A mostly greasy protein surface offers few hydrogen bonds to steer a partner into place, so a binder has to match its shape while accommodating the charges at its rim. That was the problem posed by this site on a response regulator receiver domain-containing protein from Solirubrobacter.

Target sequence: MPRVLIADDDPVMRMLLTAVVDNDPALELVGAAEDAPQAVELARQHGPDVVLLDVEMPGGGGPHAAREIKRLSPTTRVLALSAHATGEQRDAMETAGADGYVVKGTPPAEVAKALRGH

Starting minibinder, 80 residues: EEEEEEEEGEGEDDEKRIRRRVSRELQRLAAEVFRYMRDGDKRKAKEALDELKEALEENSEYAPPSHILFYEMMAEFLAQ

A model of the two together, with the target as the first chain:
């Protein structure tokens, strides 16, 4: 059962993503971070199998958090969550080691599939 | 007696006050949908989602994109 960490500074997005994870019996939510430093700390603390990480967190913290999480645990999958598929943001996350991308607005079932690793 | 909760705003302060009030109301409604979803009560979750939809339409000038996204994704989720 994949253990999931989500990170997004928007409380409404955190509720939405929590609901997606909670309604999939194959997934377990282990934490929900409000910013990049908290995402890294919760990843260190909980050792998630997959992190869904908002690229649009303030201060450009998404790529930094992705890089640190991959450094701490190379086998942890990092999925970038973005409202737009911009080349610059995608390049930064890819360079930081992101393993995939999820566009905001993706149907919940497809988000859950990405988290499971399908 | 002077009302302690009244804040005299100069144009922009009034708009910020309205935006905060709308944001809190929309977040409260979103939390209600979330709670019913977590409880597994799809009927009440759908009713709460309809309430959120009405609030989004009534407050379209101030509705943050994340609340619109929340509505759309929850509607998709509950349609399954």
């Amino acid at each position: 059962m994949p253990r999931v960490l989500i990170a997004d500074d928007d409380p409404v997005m955190r509720m939405l993503l929590t609901a997606v994870v909670d309604n999939d019996p194959a997934l377990e939510l282990v934490g929900a971070a409000e910013d990049a430093p908290q995402a890294v700390e919760l990843a260190r603390q909980h050792g998630p199998d997959v992190v869904l990480l908002d690229v649009e967190m303030p201060g450009g913290g998404g790529p930094h958090a992705a890089r640190e999480i991959k450094r701490l645990s190379p086998t942890t999958r990092v999925l970038a969550l973005s409202a737009h598929a911009t080349g610059e943001q995608r390049d930064a996350m890819e360079t930081a080691g992101a393993d995939g991308y999820v566009v905001k607005g993706t149907p919940p079932a497809e988000v859950a599939k990405a988290l499971r690793g399908h | 007696e002077e009302e302690e909760e009244e804040e005299e705003g100069e144009g922009e302060d009034d708009e910020k006050r309205i935006r905060r009030r709308v944001s809190r109301e929309l977040q409260r409604l979103a939390a209600e949908v979330f709670r019913y979803m977590r409880d597994g009560d799809k009927r009440k979750a759908k009713e709460a989602l309809d309430e959120l939809k009405e609030a989004l339409e009534e407050n379209s000038e101030y509705a943050p994109p994340s609340h619109i996204l929340f509505y759309e994704m929850m509607a998709e989720f509950l349609a399954q």

Each binding verdict is a prediction from a modeled interface, with structures and outcomes alike computed rather than measured.

The binder laid helices 1 and 3 against the target's nonpolar V12, M13, M15, L16 and A19, bordered by D10, N23, K104 and P108. Substitutions were always in the binder, and the parent sequence means the best design so far.

## Mutant 1

Q27->W, F70->I and M74->L were made together. Q27 had rested on target P11, F70 had covered target V12, M15 and L16, and M74 had grazed target L16 and A19. This form was predicted to perform far worse than the parent sequence. No reliable pose emerged, leaving the cause unclear.

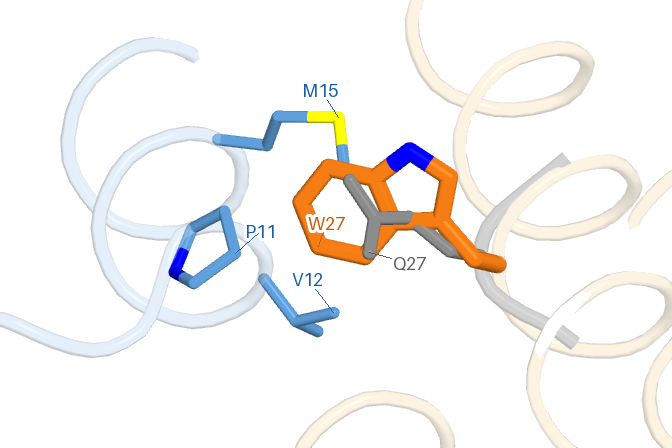
Q27->W overlaid on the earlier pose near target P11, V12 and M15, with the old side chain gray, the new one orange and target residues blue. Dashes in these pictures mark polar contacts in a single prediction; the text follows the consensus of the predictions, so the two can differ.

## Mutant 2

A31->D changed a residue that brushed target M15, and L69->Q one that lay against target M13 and K104. With both adopted, the target was expected to be held far more weakly. The binder could not be placed confidently; polar groups may have been costly to bury beside methionines.

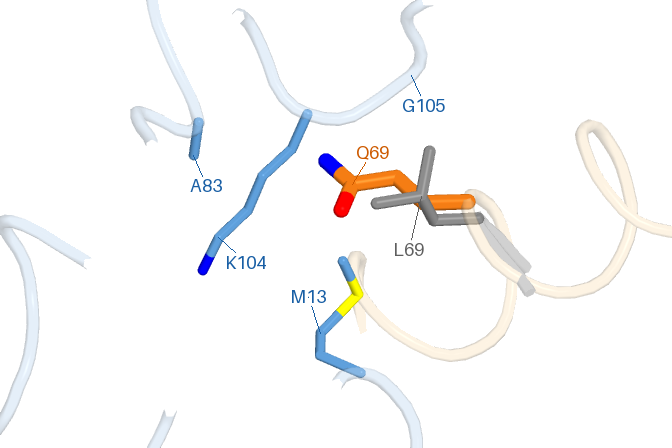
L69->Q beside target M13, K104 and G105.

## Mutant 3

E76->D shortened a helix 3 side chain resting on target P108. It likely made a looser binder, according to the prediction. D76 scarcely reached the proline, and binder L69 lost target M13. With charge unchanged, the missing methylene was the probable cause.

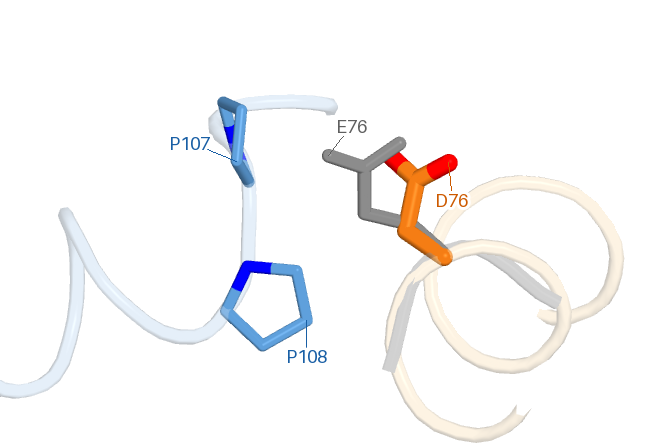
E76->D beside target P107 and P108.

## Mutant 4

F70->D, E76->I and F77->L altered helix 3 where it met, respectively, the target's V12 patch, P108, and N23 with P108. Predicted binding was far worse than that of the parent sequence. There was no dependable pose. An acid amid nonpolar residues, near target D10, was a plausible but unisolated culprit.

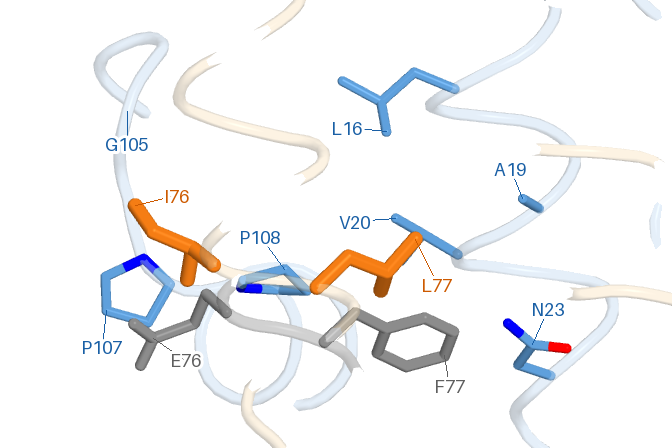
F77->L and E76->I near target A19, N23, P107 and P108.

## Mutant 5

R38->K changed a residue with no stable target contact, while L69->I reshaped the side chain on target M13 and K104. This form performed better in the prediction and became the parent sequence. K38 stayed unengaged and I69 kept the same partners, so the contacts did not explain the gain.

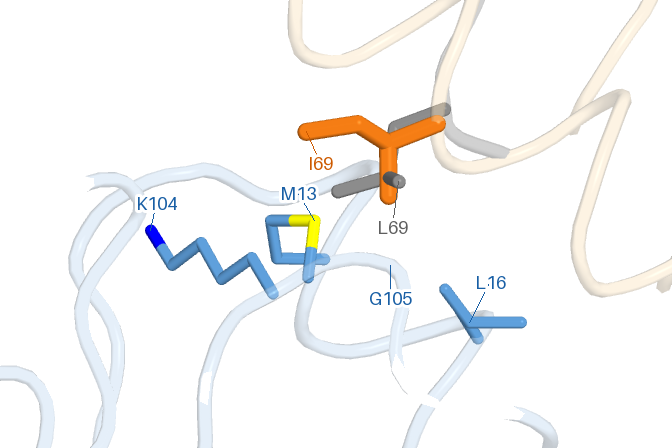
L69->I among target M13, L16 and K104.

## Mutant 6

Q27->E, A30->E and A31->G fell in helix 1, where Q27 met target P11 and V12, A30 skimmed target M15, and A31 pressed on it. The modeled hold on the target became far weaker. E30 reached target V12 and M15, but E27 disengaged, G31 only grazed M15, and binder H67 and F77 lost packing. Glycine may have removed useful bulk and loosened the helix.

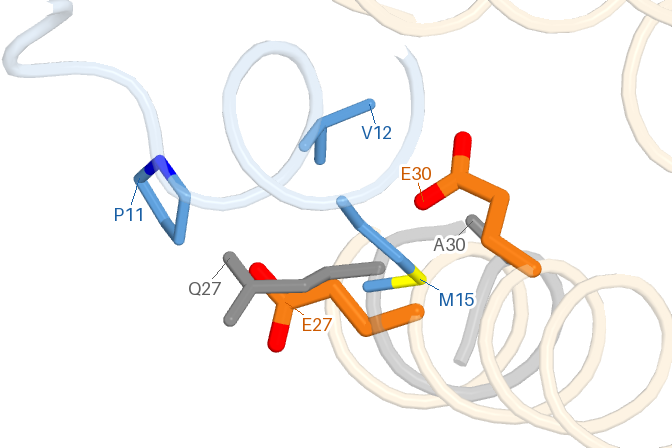
Q27->E and A30->E near target P11, V12 and M15.

## Mutant 7

F34->V shrank the residue spanning target M15, T18 and A19; S66->R replaced a serine that hydrogen-bonded to target D10 and touched M13. The pair was predicted to make a looser binder. V34 retained only M15, while R66 formed a salt bridge with D10. That charge pair apparently could not repay the lost packing.

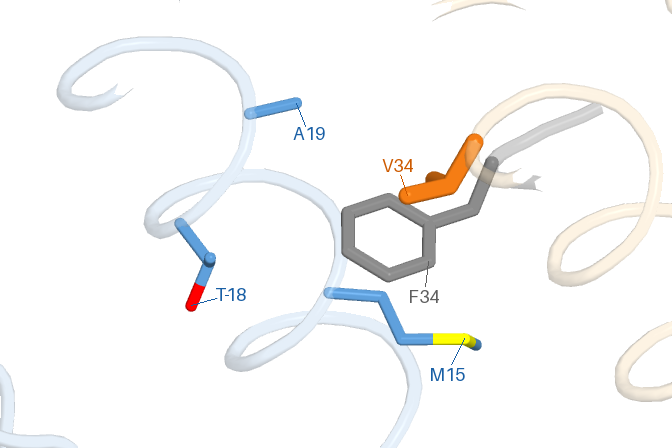
F34->V facing target M15, T18 and A19.

## Mutant 8

A31->G removed a methyl group from against target M15, and F70->L a ring from against target V12 and L16. Computed binding was far worse than that of the parent sequence. No trustworthy pose was found, perhaps because both helices lost nonpolar bulk at once.

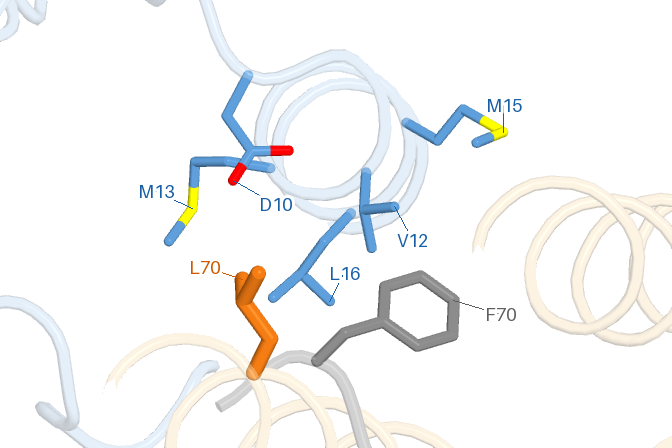
F70->L near target V12, M15 and L16.

## Mutant 9

M74->Y enlarged a residue lightly touching target L16 and A19, and F77->N replaced the ring among target A19, V20, N23 and P108. This form was predicted to perform far worse. Its placement was uncertain; crowding at 74 or lost nonpolar surface at 77 could have been responsible.

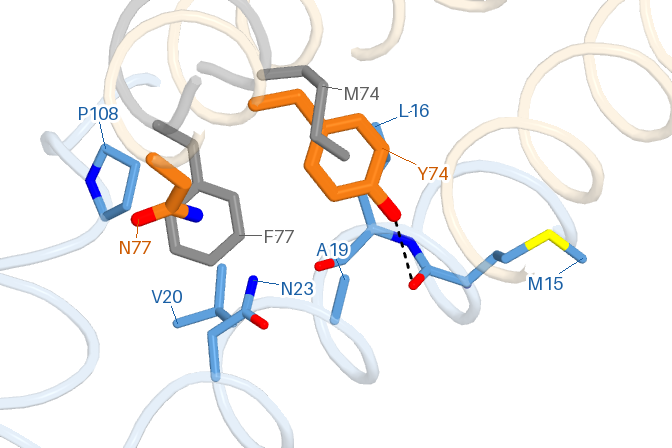
F77->N and M74->Y near target L16, A19, V20, N23 and P108.

## Mutant 10

Q27->T altered the contact with target P11 and V12, and F70->K that with target V12 and L16. With both adopted, the target was expected to be held more tightly, and they were carried forward. T27 kept V12. K70 lay along target V12 and M13 and formed a salt bridge with D10, while binder S66 lost D10 and M13. Lysine plausibly suited this boundary, offering a hydrocarbon stem for packing and a charged tip for the rim.

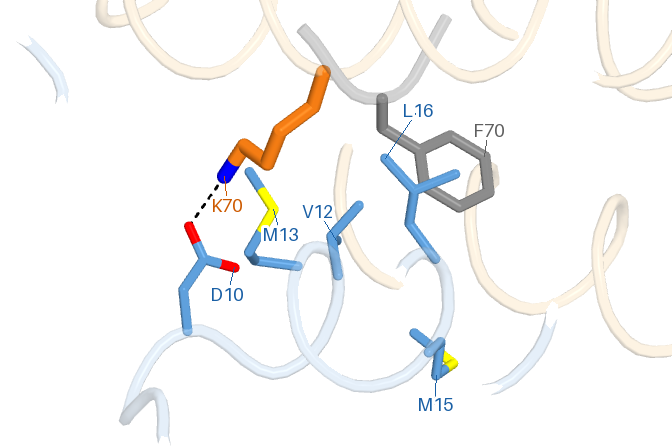
F70->K beside target D10, V12, M13 and L16.

## Mutant 11

M73->V shortened a side chain lying on target M13, L16 and G105, and Q80->W enlarged the terminal residue, which skimmed target A109. The prediction was a far looser binder. V73 met target M13 and K104 and W80 reached target N23 and P108, but binder T27, A30 and A31 lost their packing. This suggested that the binder had shifted at helix 1's expense.

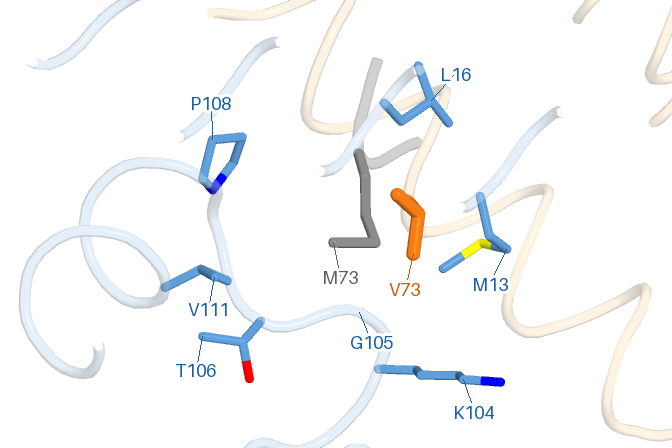
M73->V among target M13, L16, K104 and G105.

## Mutant 12

M37->F alone changed a helix 1 residue that just reached target A19. Predicted binding was better than that of the parent sequence, and the substitution was kept. F37 only brushed target N23, but binder F77 gained target L16, so the benefit may have been indirect.

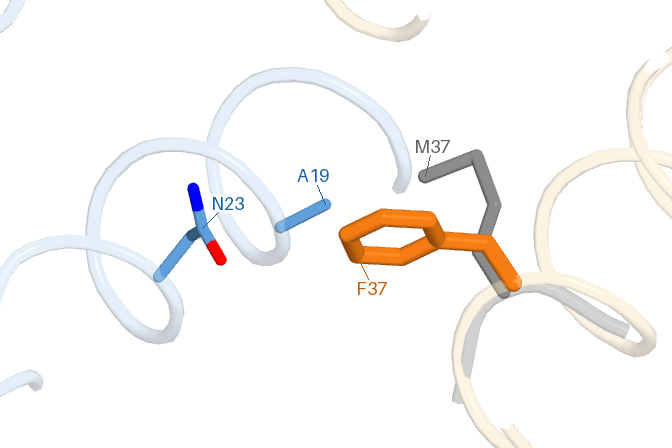
M37->F near target A19 and N23.

## Mutant 13

F34->L, E76->Q and F77->L came together. F34 had covered target M15, L16 and A19; E76, target P107 and P108; and F77, target L16, A19, V20, N23 and P108. This form was predicted to perform better and became the parent sequence. L34 lost A19, Q76 kept both prolines, and L77 retained only P108. Binder F37 settled onto target A19 and N23, possibly using room vacated by the rings.

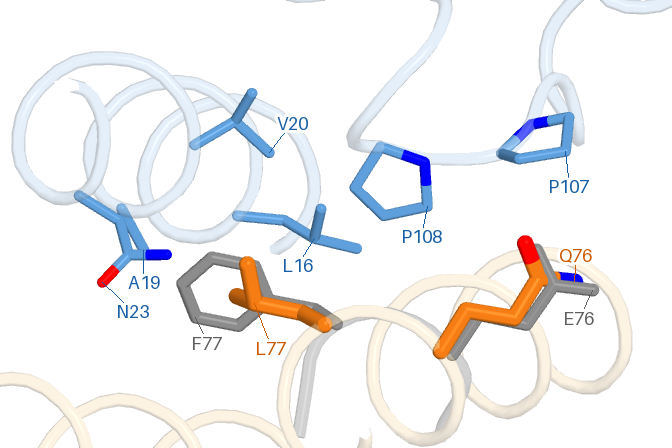
F77->L and E76->Q near target A19, N23, P107 and P108.

## Mutant 14

L34->F and K70->F restored earlier rings, alongside Y36->H at a position without steady target contact. L34 had touched target M15 and L16; K70 had paired with target D10 and lain on V12, M13 and L16. The computed hold on the target tightened, and all three were retained. F34 spanned target M15, T18 and A19, and F70 covered target V12, M15 and L16. Binder S66 regained its hydrogen bond to D10, and binder H67 returned to V12. Together these probably outweighed the lost salt bridge.

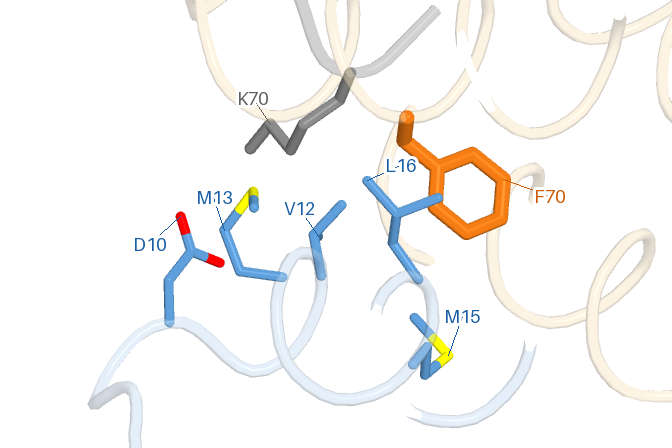
K70->F beside target D10, V12, M15 and L16.

## Mutant 15

S66->M replaced the serine bonded to target D10, and L77->Y the leucine by then nestled among target A19, V20, N23 and P108. The pair was predicted to make a far looser binder. M66 made only glancing contacts, and Y77 lost P108. Methionine has no hydroxyl to offer D10, and helix 3 may have been displaced, since binder I69, M73 and M74 also lost contacts.

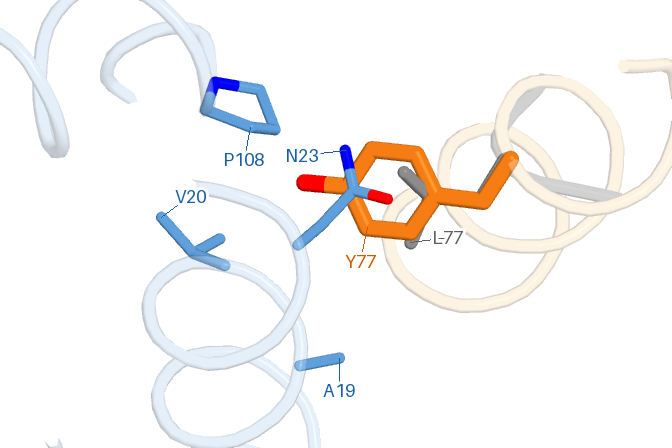
L77->Y near target A19, V20, N23 and P108, with the old binder overlaid on the new pose.

## Mutant 16

A30->M enlarged a residue grazing target M15, and Q80->H replaced one hydrogen-bonded to target N23. Modeled binding was far worse than that of the parent sequence. M30 reached target V12, but H80 disengaged and binder T27 and A31 lost their packing. Crowding along helix 1 and the missing hydrogen bond could both have contributed.

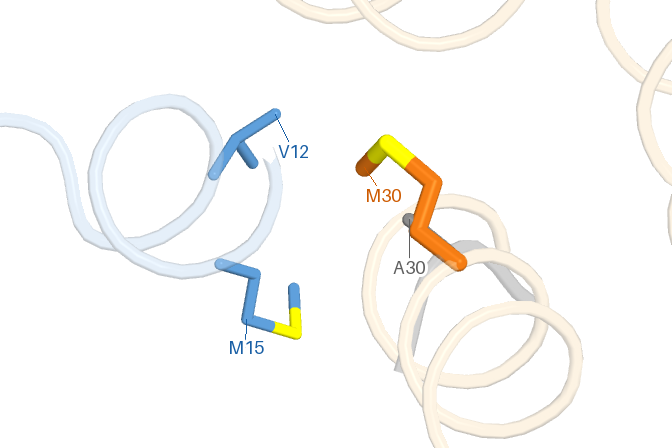
A30->M beside target V12 and M15.

## What the target wants

Mutant 14 was the best design overall, with a confidently modeled interface and predicted binding far better than the start's.

Final sequence: EEEEEEEEGEGEDDEKRIRRRVSRELTRLAAEVFRHFKDGDKRKAKEALDELKEALEENSEYAPPSHIIFYEMMAQLLAQ

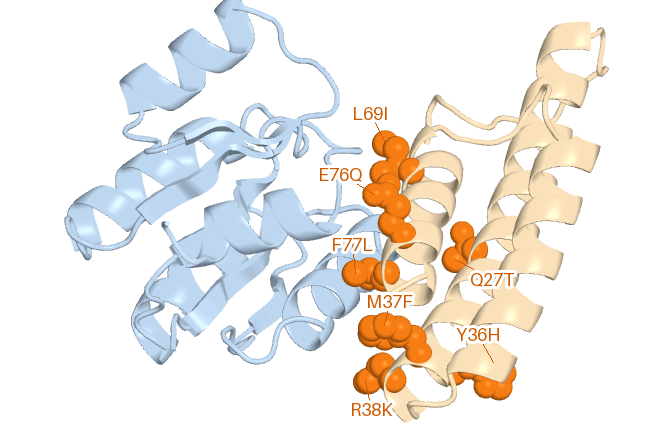
The whole final complex, with the target pale blue, the binder pale orange and side chains that differ from the start as orange spheres.

The predictions favored a broad nonpolar binder face: F34 and F70 over the target's M15 region, I69 against target M13 and K104, M73 on target L16, and F37 and L77 toward target A19 and N23. Leucine at 34 and lysine at 70 also appeared in improved designs, so neither ring was indispensable. At the rim, they favored binder S66 bonding to target D10, Q80 bonding to target N23, and a side chain at 76 long enough to reach the target's prolines.

They disfavored aspartate at 76 and combinations containing larger residues at 30, glycine or aspartate at 31, an acid at 70, or asparagine or tyrosine at 77. Only the first was tested alone, so the other warnings remain inferences.